User: A cysteine sits in a loop at this binding site, just past a strand of the target, a class I glutamine amidotransferase domain protein from Leptospira interrogans. How does my minibinder meet that surface?

Target: MRYAKSIPNCKVIGICLGSQIISKALGGEVKRGENGPEVGFYDVQVQEPHFLFDGISSFPAFHLHEDVFSIPEGTKRLLKSEKYSNQMFSFEDRIFGIQCHLEITASMLSIWQKAHSDFIRSAGWIPGPETEFLRSQMEKVGGSIFEKILDHSTGFETNHRALLSSQAMTAKSG

Starting binder: KNVPVIPPGSFDAEFLDVVLRSAERNLDDESAYILIYYNDDGLNRLVRRQASGFRVSIIRAPDDPPVAIATIRR

Model: Binder Y38 rests against that cysteine, C16, at the end of a strand whose backbone pairs with target residues from N9 to I15. The binder's first helix lies along target F146, L150 and D151, and its N-terminal loop reaches target M108, I111 and H116. All structures and binding outcomes here are computed predictions, with no experimental measurement behind them. Each step edits the template, meaning the best binder so far, and is compared with it.

User: What happens with D12I and Y37H?

Model: The pair is disfavored by the calculation. In the template, loop residue D12 hydrogen-bonds to target T105, while strand residue Y37 touches target I15 and hydrogen-bonds to E103. The variant has no reliable placement. Isoleucine's side chain cannot hydrogen-bond and histidine has less reach than tyrosine, so either edit could be responsible.

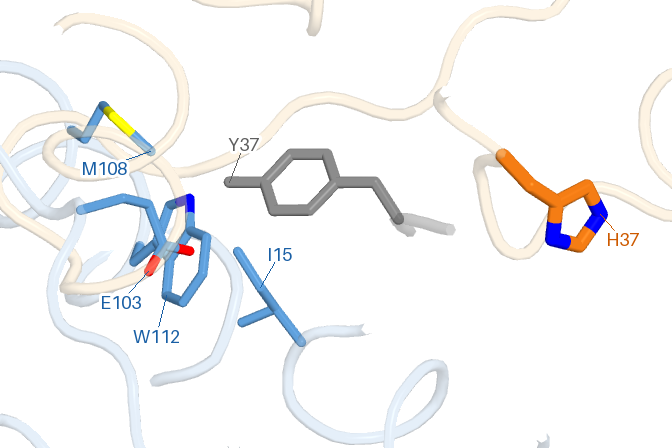
Y37H overlaid on the template's pose near target I15, E103, M108 and W112, with the old side chain gray, the new one orange and target residues blue. These views use one predicted model apiece and draw its polar contacts as dashes; the text goes by what most predictions agree on, which may be fewer bonds.

User: What about Y33W with D41E?

Model: This step is predicted to be advantageous, and both edits enter the template. On the first strand, W33 keeps tyrosine's contacts with target K11 and L150 but gives up a hydrogen bond to the L150 backbone. Position 41, in the second helix, has no lasting target contact before or after. The binder shifts: its F11 meets target M108, its D12 bonds to target S107, and its P66 replaces V67 against target L17. Neither edit can be credited alone.

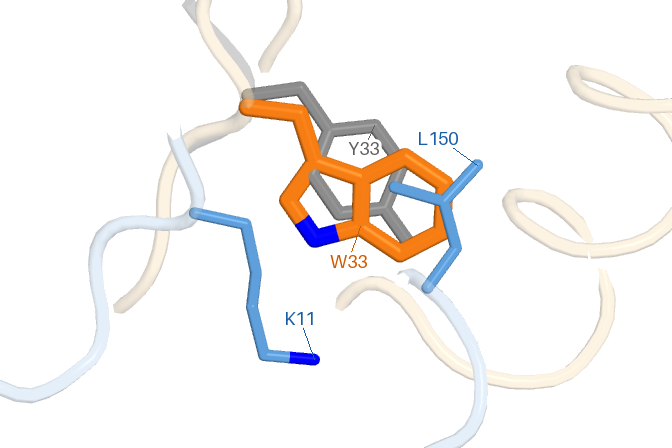
Y33W beside target K11 and L150.

User: And F11L?

Model: The calculation favors it, so L11 is carried forward. This loop position still leans on target M108, where leucine may fit more easily than a rigid ring. Elsewhere, binder N2 and P4 gain contacts with target E66 and L64 respectively, while binder P66 eases away from target L17.

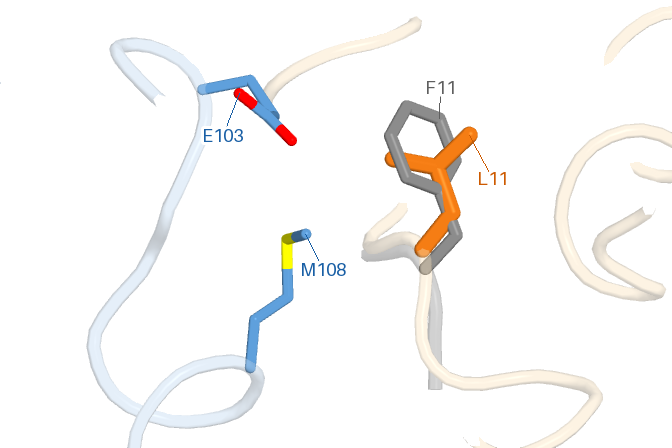
F11L with target E103 and M108.

User: How does N26D fare?

Model: It is predicted to be severely damaging. N26, on the first helix, hydrogen-bonds to target D151. The variant's position is uncertain, but replacing a hydrogen-bond donor with a negative charge probably turns that attraction into repulsion.

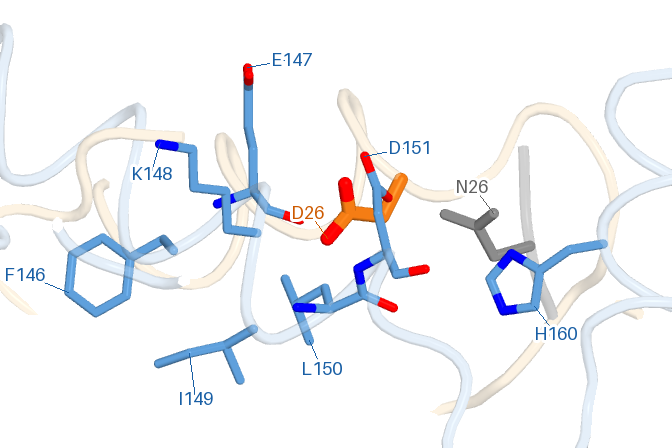
N26D overlaid on the template's pose near target E147, L150 and D151.

User: What does W33D do?

Model: The calculation strongly disfavors it. The template's tryptophan lies against target K11 and L150, and no dependable arrangement emerges with aspartate. Although an acid could pair with the lysine, a broad nonpolar surface appears more useful here.

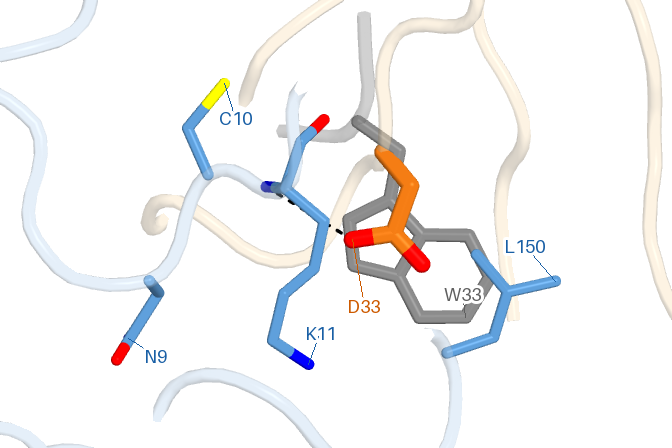
W33D with target N9, C10, K11 and L150.

User: Suppose V5L comes with S22N?

Model: Together they are predicted to be very damaging. Loop residue V5 bonds through its backbone to target H116, and helix residue S22 touches target L150 while hydrogen-bonding to D151. Both replacements are larger and might crowd these contacts, but the variant cannot be placed well enough to tell.

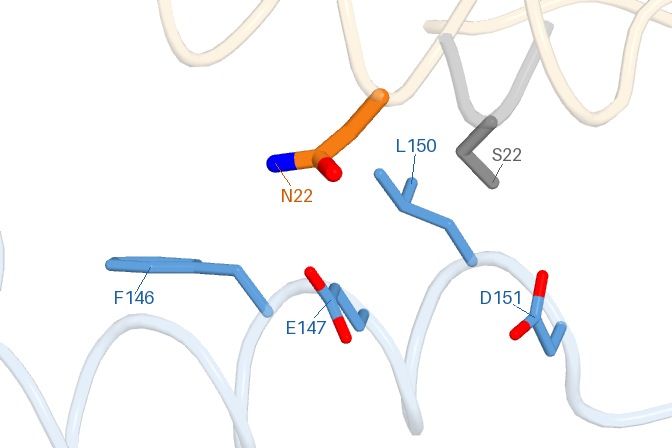
S22N near target F146, E147, L150 and D151.

User: How about W33V and P65Y?

Model: This step is heavily disfavored by the calculation and yields no trustworthy complex. Valine would cover less of target K11 and L150 than tryptophan does. Tyrosine replaces a compact loop proline resting on target L17, which could also contribute.

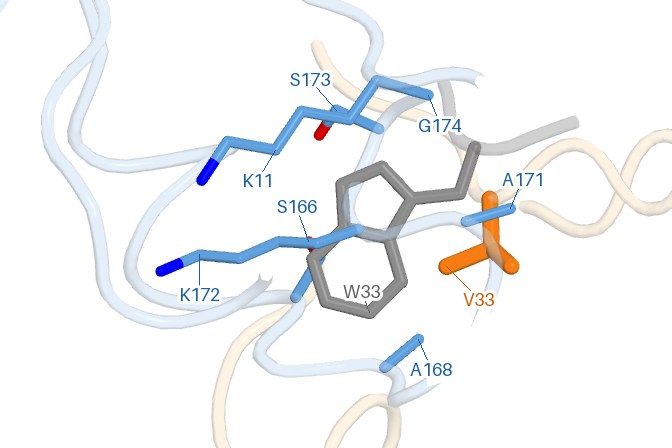
W33V with target K11 and C-terminal residues including S166 and K172.

User: What follows from L35D?

Model: It is predicted to be highly damaging. L35, on the pairing strand, makes a hydrophobic contact with target I13. The new contacts are unresolved, but burying a charge against isoleucine is a likely cost.

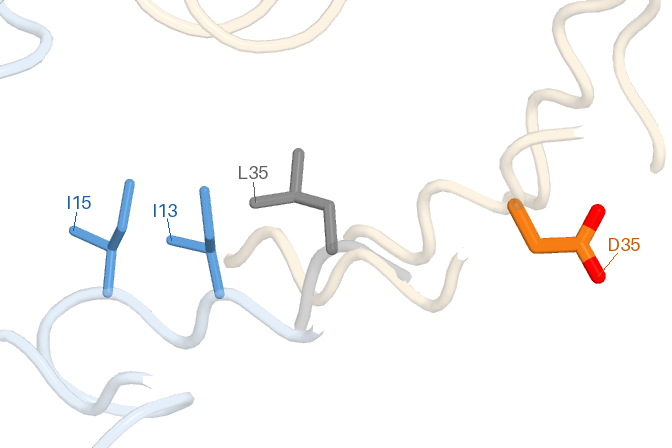
L35D overlaid on the template's pose beside target I13 and I15.

User: And K1R together with S22N?

Model: The calculation strongly disfavors the pair, giving it no settled position. Binder K1 has no consistent target contact, whereas S22 engages target L150 and D151. Suspicion falls on S22N, now shared by two poor variants, but neither isolates it.

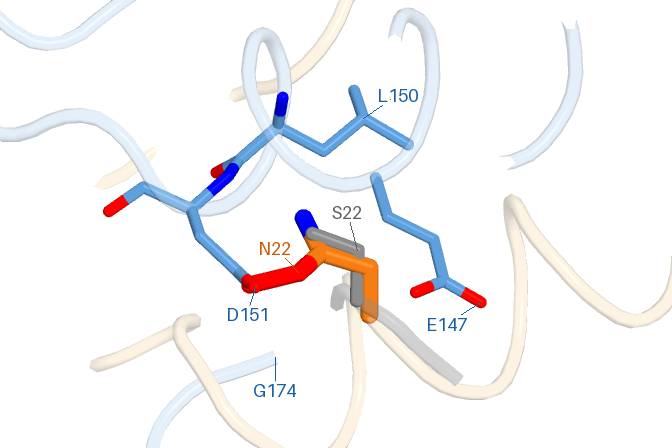
S22N with target E147, L150, D151 and G174.

User: What is the prediction for I34D?

Model: I34D is predicted to do major damage. The isoleucine nestles against target C10 and V12, and its backbone pairs with target K11 and I13. Aspartate leaves the complex ill-defined, plausibly because it suits neither a nonpolar patch nor a strand.

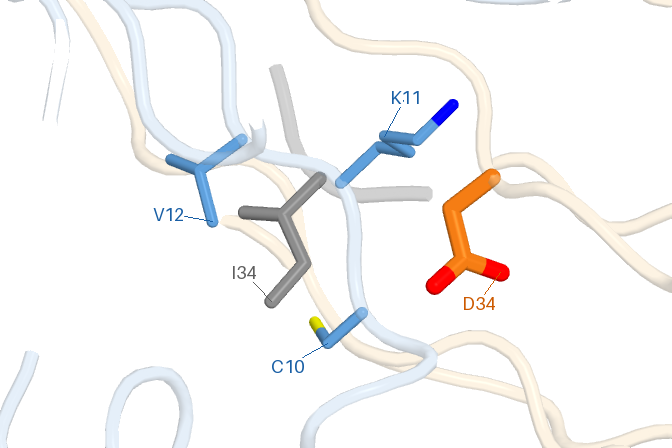
I34D overlaid on the template's pose with target C10, K11 and V12.

User: What if F15Y accompanies W33V?

Model: That combination is sharply disfavored by the calculation. Helix residue F15 sits against target I15, E103 and F146, where an added hydroxyl might not fit. Valine again removes the ring beside target K11 and L150. No reliable structure results, and the two effects cannot be separated.

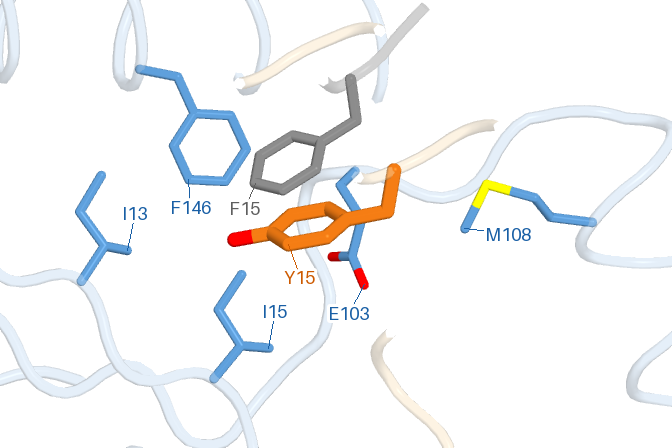
F15Y among target I13, I15, E103, M108 and F146.

User: How do P7M and R25F perform?

Model: They are predicted to be seriously damaging. Loop residue P7 touches target I111 and A115, and helix residue R25 forms a salt bridge with target D151. The variant's placement is unclear. Methionine may loosen the loop, and phenylalanine cannot supply the positive charge.

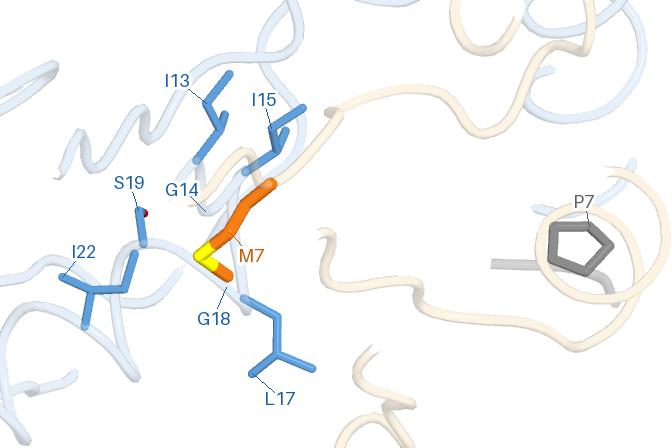
P7M overlaid on the template's pose, with target I13, I15, L17 and I22 drawn.

User: What about W33Y with P66D?

Model: The calculation favors this step, and both edits join the template. Y33 keeps the contacts with target K11 and L150 and restores the hydrogen bond to the L150 backbone. Loop position 66 only grazes target L17, before and after. Binder A32 gains a backbone bond to target N9, while binder L35 and P65 lose their contacts with target I13 and L17. Since each swap between tyrosine and tryptophan comes with another edit, neither ring is shown to be superior.

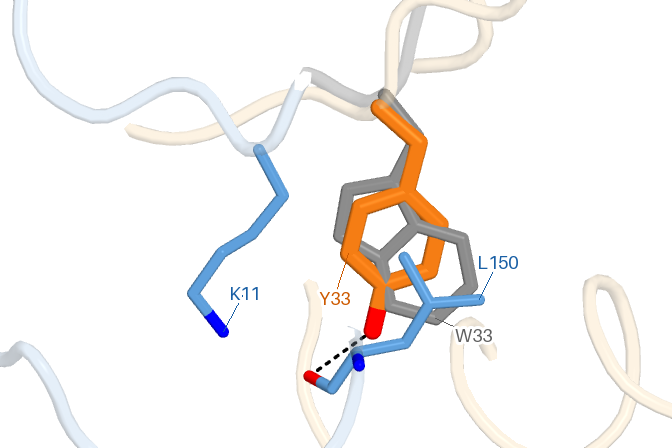
W33Y beside target K11 and L150.

User: And P4I with S10D?

Model: These loop edits are predicted to be very damaging. In the template, P4 rests on target L64, H116 and F119, and S10 touches target I111. The variant docks differently: D10 has no stable contact, while I4 meets target A4, C10 and V12 and pairs with K11 and I13, taking the place of binder I34. Weakened loop contacts may allow this rearrangement.

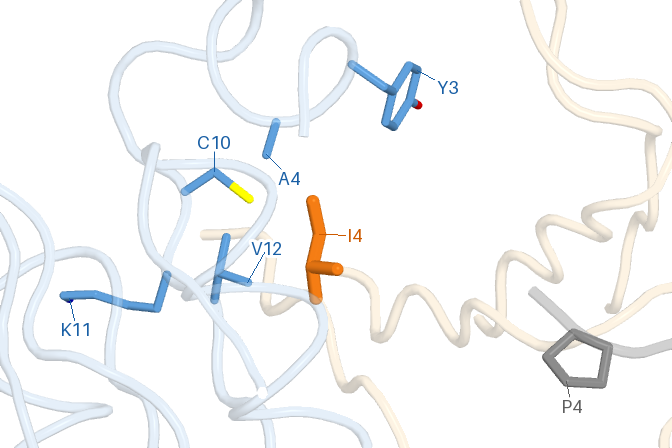
P4I near target A4, C10, K11 and V12, with the old binder overlaid on the new pose.

User: What does K1M do?

Model: It is strongly disfavored by the calculation, with no convincing placement. The terminal lysine only brushes target D67, so the contacts do not explain an effect this large. This also cautions against blaming S22N alone when it accompanies K1R.

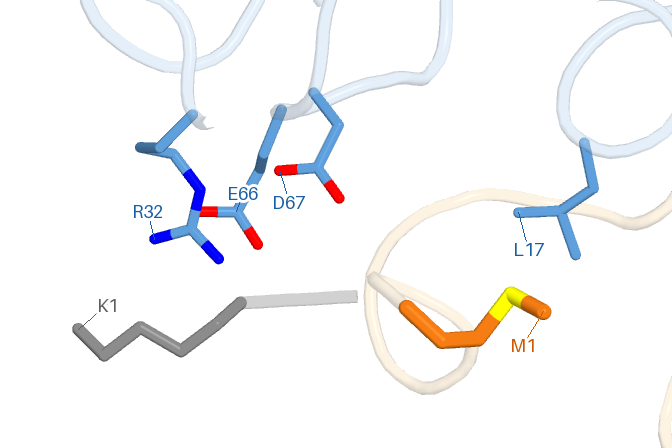
K1M overlaid on the template's pose near target L17, R32, E66 and D67.

User: How does A32L compare?

Model: It is predicted to be highly damaging. This strand position keeps its backbone bonds to target N9 and K11, but its side-chain contact moves from target I7 to C10. Binder D12 also gains a bond to target S107. Leucine may be too bulky, though these modest changes leave the size of the loss unexplained.

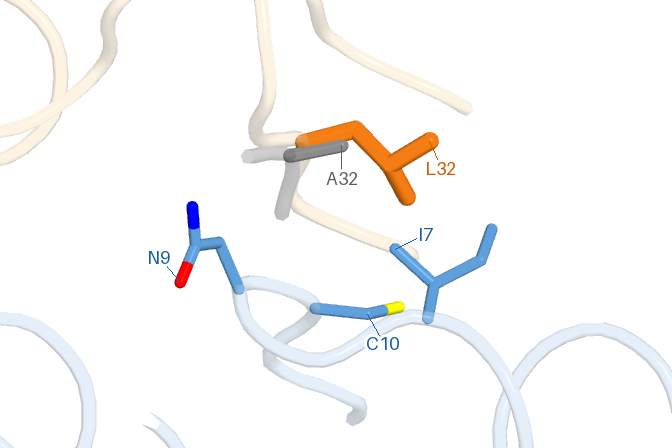
A32L with target I7, N9 and C10.

User: What happens with Y33D?

Model: The calculation heavily disfavors it. Tyrosine's packing against target K11 and L150 and its hydrogen bond disappear, and the strand pairing shifts. Binder D33 and L35 now bond to the backbone of target K11, while binder A32 loses its backbone bonds and S31 leaves target N9. New contacts, from binder I34 to target L150 and binder D12 to target S107, do not compensate. The ring probably helps hold the strand in register.

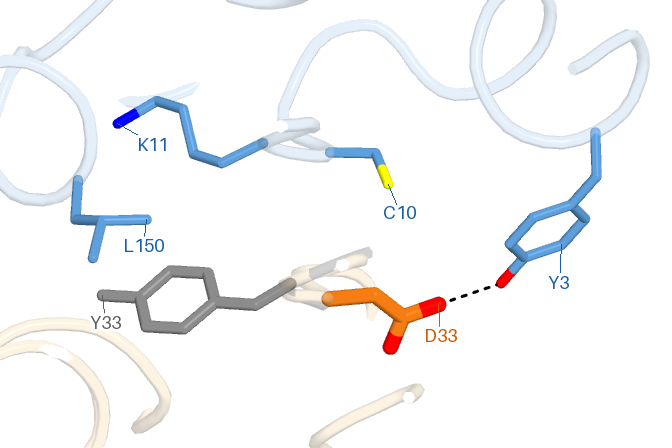
Y33D with target Y3, C10, K11 and L150.

User: Which design ranks highest overall?

Model: The template carrying F11L, D41E and P66D, with tyrosine back at position 33. The calculation strongly favors it over the start, and its interface is predicted with confidence.

Its sequence is: KNVPVIPPGSLDAEFLDVVLRSAERNLDDESAYILIYYNDEGLNRLVRRQASGFRVSIIRAPDDPDVAIATIRR

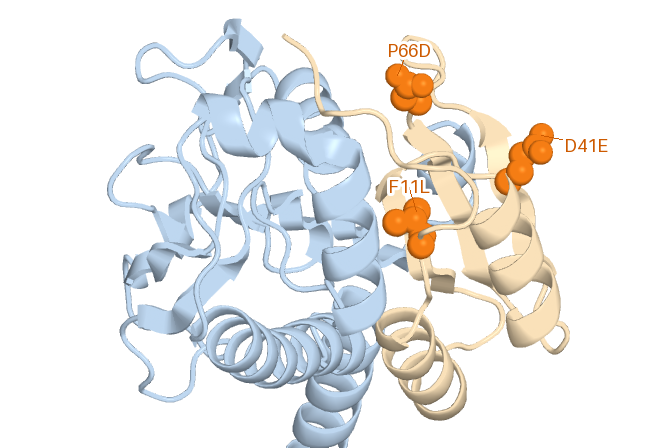
The whole final complex, with the target pale blue, the binder pale orange and side chains that differ from the start as orange spheres.

User: What does this target want from a binder?

Model: The predictions favor a strand that pairs with target N9 through I15. On that binder strand, they prefer small alanine at 32, tyrosine or tryptophan at 33 against target K11 and L150, and hydrophobic residues at 34 and 35. Binder I36, Y37 and Y38 extend the interface, though none is edited alone.

On the first helix, the favored design sets F15 against target F146 and offers target D151 hydrogen-bond donors and a positive charge through S22, N26 and R25, with the clearest evidence for N26. In the binder's N-terminal loop, leucine is preferred to phenylalanine at 11, beside target M108, and lysine to methionine at 1. Support for keeping binder P4, P7 and D12 comes from their contacts and from paired edits, while E41 and D66 have no clear interface role.

The predictions argue against aspartate at binder positions 33 to 35, an acid facing target D151, and leucine's extra bulk at binder position 32.